Nanobody substitutions against zebrafish wdr83

The target is WD repeat domain-containing protein 83 (wdr83) from Danio rerio.

Target sequence: MAFPQPRPQAPQLPQHLWRTVDCQQGAVRAVRFNADGNYLLTCGSDKSLKLWSVSRGTLLKTYSGHGYEVLDADGSYDNSQLCSCSSDKTVILWDVASGQVTRKLRGHAGKVNCVQFNEEATVMLSGSIDGTVRCWDTRSRRMEPIQILDESQDGISSLKVSEHELLTGSVDGRVRRYDLRMGQLQVDYIGSPITCVCFSRDGQCTLSSSLDSTVRLLDKSTGEMLGEYSGHVNKGYKLDCCLTDKDTHVLSCSEDGHVYYWDLVEGSLTLKLPVGKAVVQSLSFHPTEPRLLTSMEGRVQVWGAEPEDAAENES

Starting nanobody, numbered sequentially along the chain: QVQLVETGGGLVQPGGSLRLSCTASGFTFSTYAMNWVRQAPGKGLEWLSGISSGGSYTSYADSVKGRFTISRDNAKNTLYLQMNSLQPDDTAVYFCARGGYSSGWYDEYFDYWGQGTQVTVSS

Co-folded model of the target and the binder:
Amino acid sequence: MAFPQPRPQAPQLPQHLWRTVDCQQGAVRAVRFNADGNYLLTCGSDKSLKLWSVSRGTLLKTYSGHGYEVLDADGSYDNSQLCSCSSDKTVILWDVASGQVTRKLRGHAGKVNCVQFNEEATVMLSGSIDGTVRCWDTRSRRMEPIQILDESQDGISSLKVSEHELLTGSVDGRVRRYDLRMGQLQVDYIGSPITCVCFSRDGQCTLSSSLDSTVRLLDKSTGEMLGEYSGHVNKGYKLDCCLTDKDTHVLSCSEDGHVYYWDLVEGSLTLKLPVGKAVVQSLSFHPTEPRLLTSMEGRVQVWGAEPEDAAENES
Amino acid sequence: QVQLVETGGGLVQPGGSLRLSCTASGFTFSTYAMNWVRQAPGKGLEWLSGISSGGSYTSYADSVKGRFTISRDNAKNTLYLQMNSLQPDDTAVYFCARGGYSSGWYDEYFDYWGQGTQVTVSS
């Protein structure tokens, strides 16, 4: 007598539209979950940053102070602060509750493409088309950066922080990983302008997207290429890529109006999610659940692993 | 004021060469991608080539690949286009153009243009 074996569960992938948010911000250049995944940030070409409730789809606060398009934003781990960066060459630190500008930081010579807090929110890191990464002390009254990283030969497109490591992507076709405590630098040559970088959830791999319409997974410690994912269109936009909440799939935005999903290990295309008829510019994956944010023009959409009616039947 | 001024156009025989220059002022040249675009008589605009702000990445339309070379000198605020093996269908007004603030990295539109320089290829 044989007992039935449990079937392996297929990964739950967000492919069901739950909500559309019309942000009224012009084009939404970036969409970001906050650290706990309950809120989302929208970066508008109208110069505004907005905070929204993910579950309700309702606007909570608008942050006005940038002089040009907002290009990226991040929330601190404790939900007390936001940072944002803009075509106006500035980085702004915001108090979430009051909506007030705490600092407006100048020094970049060109538009600032990316910004993130470190884990403790004691530092903000910003990357600019001027080829520099600047580190700003959030606790100090000083308005000068505490460190400037200028190794890149062209603009900085993306950065991510994990523990004491900084990962950067540059138009010069290189992904750079800095150990900010030890001053060590590892350089991985991709050969095409980098559009987005991120760490795997387990911290052992790096992921990069580039203008050769290819996403690459590298072993962090050795620089060995572990995976290569293509079939999407990324030829002229700063498009986001990421890994799923459990590191099972690789995602990329695409200029053809889709989000592409590939199996991390096999590299095969699993899902080609139709978002719309325009460039899908930005995406963000929920920290712990199969939830996806997408932006396309002025719309943000929230995607779940099951139809919204099934999810809402739970009380 | 942002200004872009093209020079170096003129009359050339088929198979000949020209070098176009575009001098930029009124903005920080080294933080913008730059482009060359042409317009033949009675035709639409044709993008020819682009170069990243630091000069590390260049791209070309198929119609000019291998014959034209884009370059920049950020210390002199100048964009260049070296044009070789010119043919009569290269006759056009040539513009330099600055990449805009759009969602596109190497921009689908250009926010400032020069007045253009005429290139005529004829025997």

Every structure and binding outcome here comes from prediction, and nothing has been measured.

1. With S56T and G99L, the variant is predicted to bind far worse than the starting nanobody, which remains the working design. Binder Ser56 in CDR2 hydrogen-bonds to target Asp154 and rests against Asp172, while binder Gly99 in CDR3 has no stable contact. The variant cannot be placed reliably on the target, so contacts cannot show which substitution is responsible.

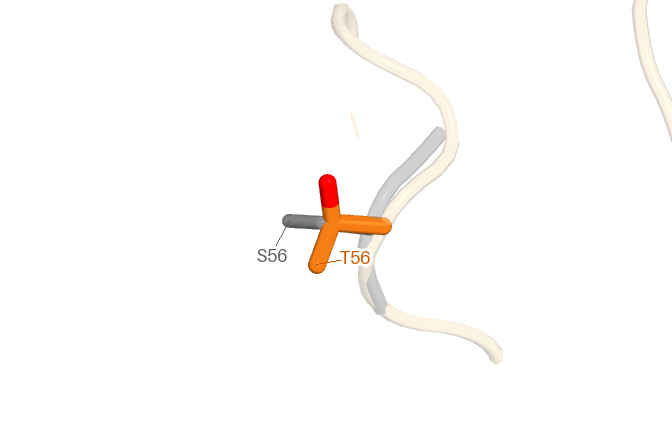
S56T is shown with the old binder overlaid on the new pose, old side chain gray and new orange; target residues, blue in close-ups, are too distant to appear. These views use one predicted model apiece and draw its polar contacts as dashes; a bond that most other predictions lack is treated as absent in the text.

2. A33W and Y101D give a large increase in predicted affinity, and this becomes the working design. In CDR1, Trp33 reaches target Val171, a hydrophobic contact that alanine does not make. In CDR3, Tyr101 lies against target Ser87, whereas Asp101 only grazes Ser87 and Lys111. Both covering the valine and placing an acid near the lysine may help, but their effects are not separated.

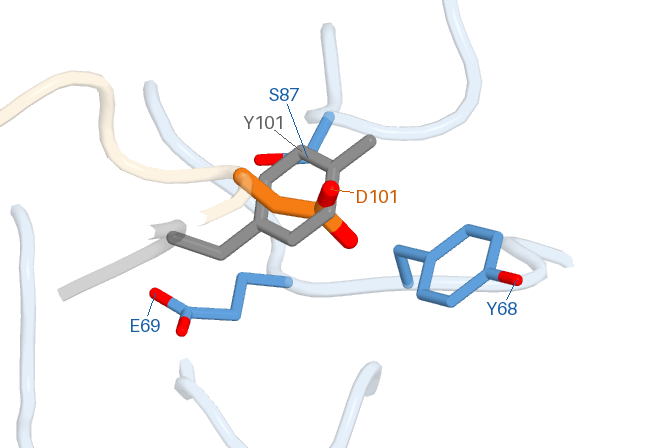
Y101D is shown with target Tyr68, Glu69 and Ser87.

3. S56T with S102E leaves predicted affinity about the same, and neither is kept. Binder Thr56 preserves serine's hydrogen bonding to target Asp154 and adds contact with Gln153, but loses the bond to the Val171 backbone. Binder position 102 gives up a backbone hydrogen bond to target Lys111 for a glancing contact with Arg29.

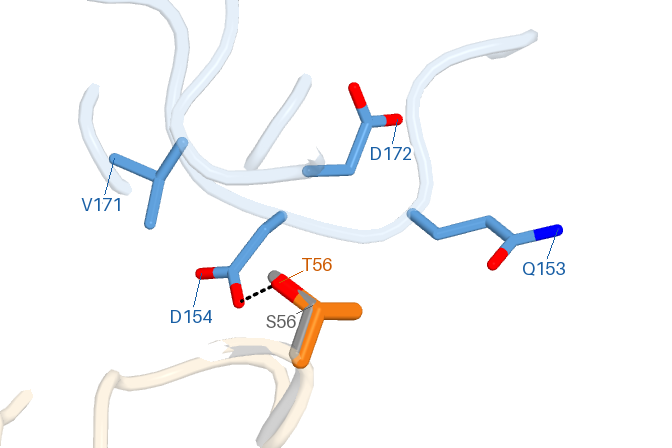
S56T is shown with target Gln153, Asp154, Val171 and Asp172.

4. The variant with S103W and W105M in CDR3 ranks level with the working design and is set aside. Binder Trp105 covers a target patch formed by Ser157, Val171, Thr195, Leu211, Tyr237 and Lys238. In the variant the pose shifts and Trp103 takes over most of that patch, leaving Met105 just brushing target Leu211. One broad indole ring apparently stands in for the other.

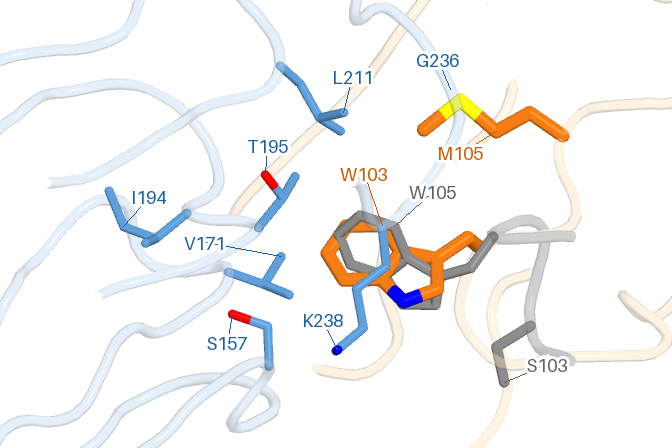
S103W and W105M are shown with target Ser157, Val171, Thr195, Leu211 and Lys238.

5. W105L alone has no clear predicted effect and is not kept. The smaller leucine leaves most of the patch, touching target Leu211 and forming a backbone-to-backbone hydrogen bond with Gly236. Binder Tyr106 meanwhile settles against target Tyr237, which may help offset the lost surface.

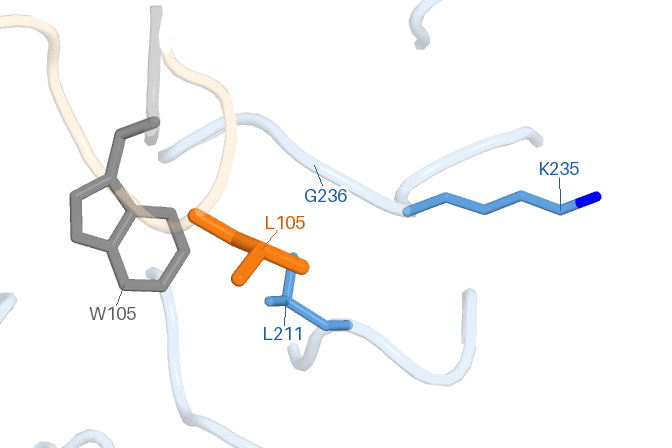
W105L is shown with target Leu211, Lys235 and Gly236, the old binder overlaid on the new pose.

6. S103W alone ranks about the same, so the working design stays. Binder Ser103 hardly reaches the target, whereas Trp103 covers much of the patch in a shifted pose. Binder Trp105 loses target Val171 and Tyr237 but hydrogen-bonds to the Lys235 backbone. The tryptophans seem to compete for the same surface.

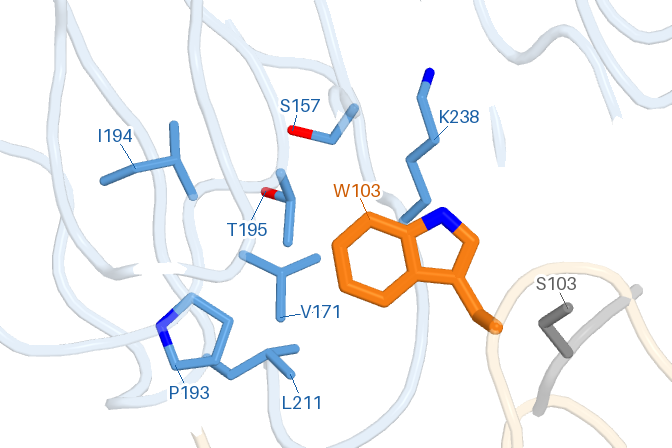
S103W is shown with target Ser157, Val171, Thr195, Leu211 and Lys238.

7. With S30R and S56T, the variant is predicted to bind better, and both carry forward. In CDR1, Ser30 has no stable contact, while Arg30 lightly touches target Ala109 and Asp130. Binder Thr56 again adds target Gln153 and keeps its bonds to Asp154. Attraction between the arginine and Asp130 is plausible, since S56T brings no gain in variant 3, but neither substitution is tested alone.

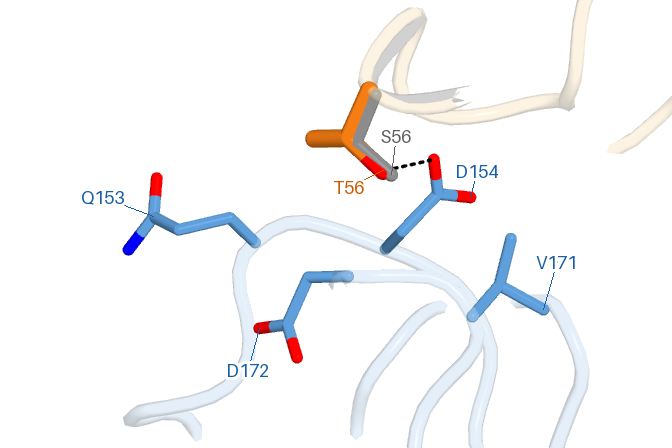
S56T is shown with target Gln153, Asp154, Val171 and Asp172.

8. S102E, W105M and E108G together leave predicted affinity essentially unchanged and are not kept. Binder Met105 covers much of the tryptophan's surface, including target Ser157, Val171 and Thr195, so a flexible nonpolar chain appears adequate here. The backbone of binder Glu102 hydrogen-bonds to target Arg29, which serine only grazes. Binder position 108 has no stable contact either way.

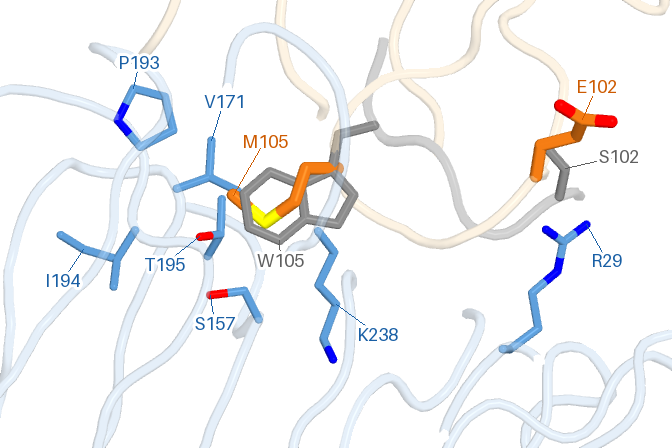
W105M and S102E are shown with target Arg29, Ser157, Val171, Thr195 and Lys238.

9. For S59Y, G99L, S102E, S103W and W105M, the predicted effect is positive, making this the working design. The pose shifts, and binder Glu102 forms a salt bridge with target Lys111 and touches Ile129. Binder Asp101 now pairs with that lysine too. Position 103 trades serine's hydrogen bond to target Arg29 for tryptophan packing against Ser157, Val171, Tyr237 and Lys238, while binder Met105 sits at target Gly236. Binder positions 59 and 99 make no stable contact. Charge pairing combined with a covered patch may explain the gain, and Leu99, also present in variant 1, is evidently tolerated in this setting.

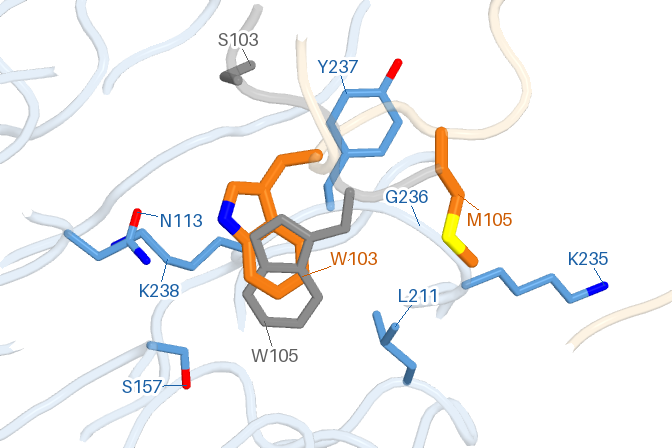
S103W and W105M are shown with target Ser157, Leu211, Gly236, Tyr237 and Lys238, the old binder overlaid on the new pose.

10. With T31M, T56I, E102Y, W103D and D107L, predicted affinity is far lower, and the variant is dropped. No reliable pose emerges, so only the old contacts offer clues. The binder loses the Thr56 hydroxyl that bonds to target Asp154, the Glu102 charge that pairs with target Lys111, and the Trp103 ring over the patch. Binder Thr31 also lies against the target, while Asp107 is peripheral. An acid at 103 probably suits the partly nonpolar patch poorly, but no single cause is isolated.

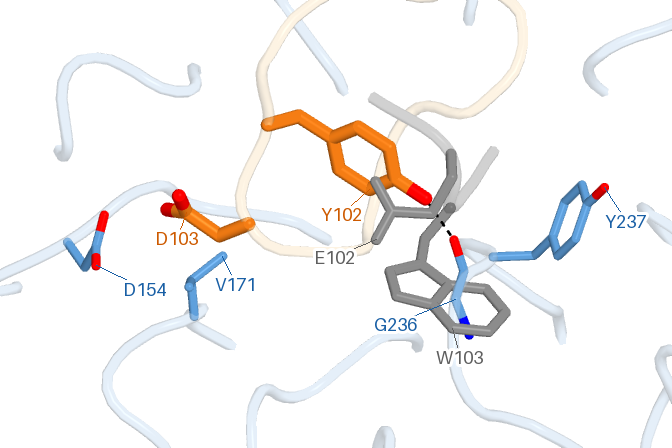
W103D and E102Y are shown with target Asp154, Val171, Gly236 and Tyr237, the old binder overlaid on the new pose.

11. The combination of S52V, W103E and G104W ranks worse and is not kept. Binder Val52 touches target Asp154 and Val171 but lacks the hydroxyl that lets serine bond to the aspartate. In a shifted pose, binder Glu103 leaves the patch and Trp104 occupies it, giving up glycine's backbone bond to target Gly236. Binder Asp101 also loses its salt bridge to target Lys111. Since the patch stays covered, the lost polar contacts are a reasonable suspect.

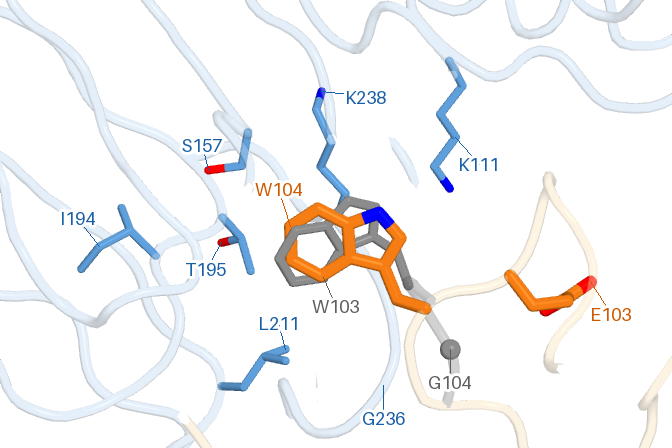
G104W and W103E are shown with target Lys111, Ser157, Thr195, Leu211 and Lys238, the old binder overlaid on the new pose.

12. With G100P, G104E, D107S, E108G and Y109T, predicted affinity increases, and all enter the working design. Binder Glu104 forms a salt bridge with target Arg29 and leans on Tyr237. The backbone bond to target Gly236 passes from binder Gly104 to Met105. Binder Pro100 just reaches target Lys111, and positions 107 to 109 make no stable contact. The new charge pair could help, as could proline stiffening CDR3, but the credit belongs to the set.

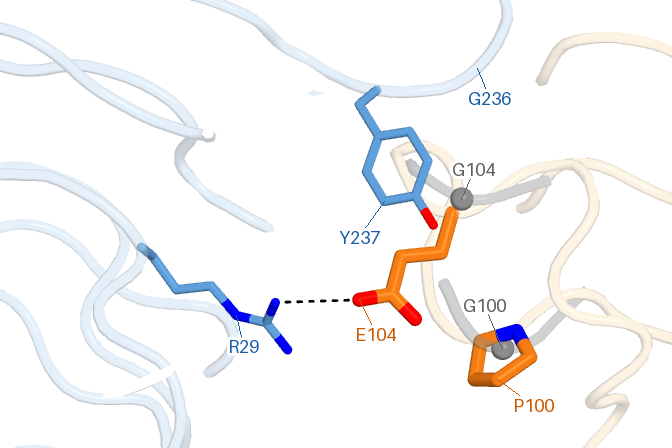
G104E and G100P are shown with target Arg29, Gly236 and Tyr237.

13. E104A, Y106F and T109S make no appreciable difference to predicted affinity and are not adopted. Binder Ala104 loses the salt bridge to target Arg29 and only skims Gly236 and Tyr237, which suggests that the bridge is dispensable. Binder Phe106 touches target Gly236 as tyrosine does, and position 109 stays off the interface.

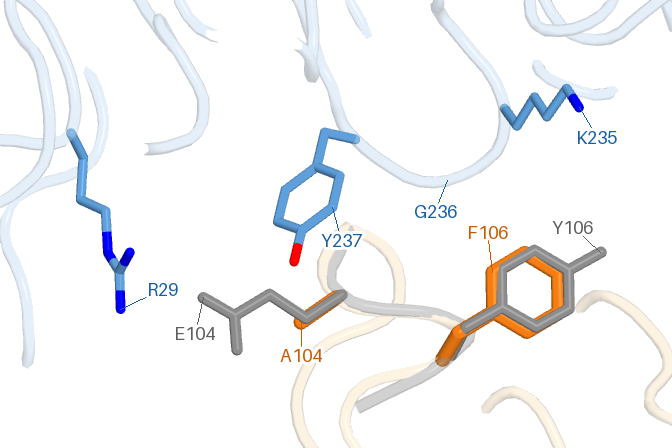
E104A and Y106F are shown with target Arg29, Lys235, Gly236 and Tyr237.

14. T56N ranks on a par with the working design, so threonine stays. Binder Asn56 still touches target Gln153, Asp154 and Asp172, and its backbone still bonds to Asp154. The side-chain hydrogen bond disappears, suggesting that it matters little when a compact polar residue preserves the other contacts.

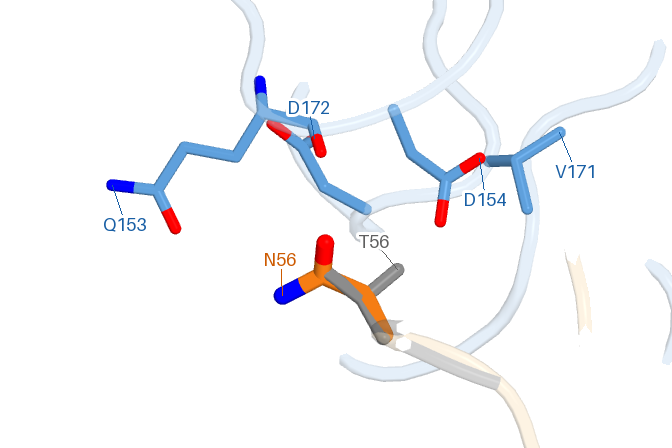
T56N is shown with target Gln153, Asp154, Val171 and Asp172.

15. For T31Y, T56R and M105L, the predicted effect is negative, and the working design stands. Binder Tyr31 keeps target Ala109 and Asp130 but loses threonine's contacts with Gly110 and Ile129. Binder Arg56 hydrogen-bonds to target Gln153 in place of the side-chain bond to Asp154. Binder Leu105 holds target Gly236 but loses Leu211. Elsewhere, binder Trp103 parts from target Tyr237, and Glu104 loses its salt bridge. Variants 13 and 14 tolerate similar polar losses, so poorer packing may be the larger cost.

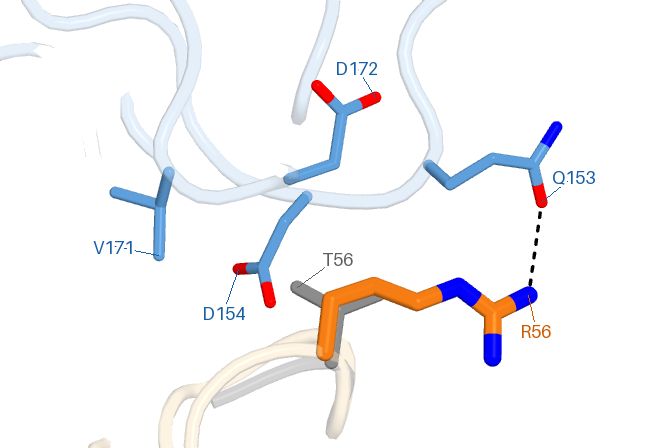
T56R is shown with target Gln153, Asp154, Val171 and Asp172.

16. With Y106F and T109Y, predicted affinity is about the same, and neither is kept. Either ring at binder position 106 rests on target Gly236, so the hydroxyl appears unnecessary. Binder position 109 makes no stable contact even with the larger side chain.

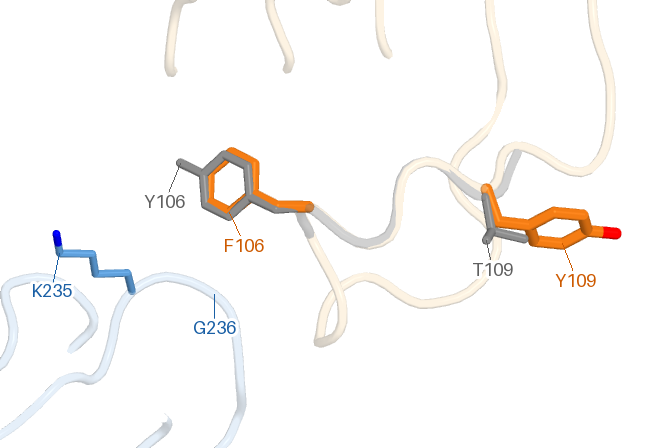
Y106F and T109Y are shown with target Lys235 and Gly236.

The best design overall is variant 12, which has a confidently modelled interface and is predicted to bind far better than the start. It carries S30R, A33W, S56T, S59Y, G99L, G100P, Y101D, S102E, S103W, G104E, W105M, D107S, E108G and Y109T.

Final sequence: QVQLVETGGGLVQPGGSLRLSCTASGFTFRTYWMNWVRQAPGKGLEWLSGISSGGTYTYYADSVKGRFTISRDNAKNTLYLQMNSLQPDDTAVYFCARLPDEWEMYSGTFDYWGQGTQVTVSS

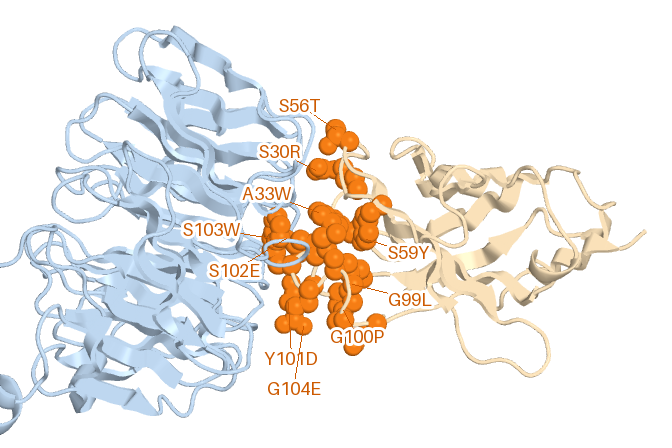
The final complex is shown with the target pale blue, the binder pale orange and the side chains that differ from the start as orange spheres.

Against this target, the predictions favor a CDR2 of small residues whose backbone and hydroxyls, from Ser52 to Thr56, hydrogen-bond to target Asp154. Serine, threonine and asparagine all appear workable at 56, and binder Tyr57 adds packing against target Pro193 and Leu211. In CDR1, the favored designs have a compact Thr31 against target Ala109, Gly110, Ile129 and Asp130, Arg30 nearby, and Trp33 on target Val171.

In CDR3, the predictions favor acids at 101 and 102 facing target Lys111, together with a large nonpolar side chain, here Trp103, on the target patch around Ser157, Val171 and Leu211. Binder Met105 and an aromatic residue at 106 hold the target loop at Gly236. The salt bridge from binder Glu104 seems optional, position 109 is permissive, and a second tryptophan at the patch brings no predicted gain.

The predictions disfavor variants with an acid at binder position 103, valine at 52, or bulkier residues at 31 and 56. Each of these appears only alongside other substitutions, so the cautions apply most firmly to the combinations tried.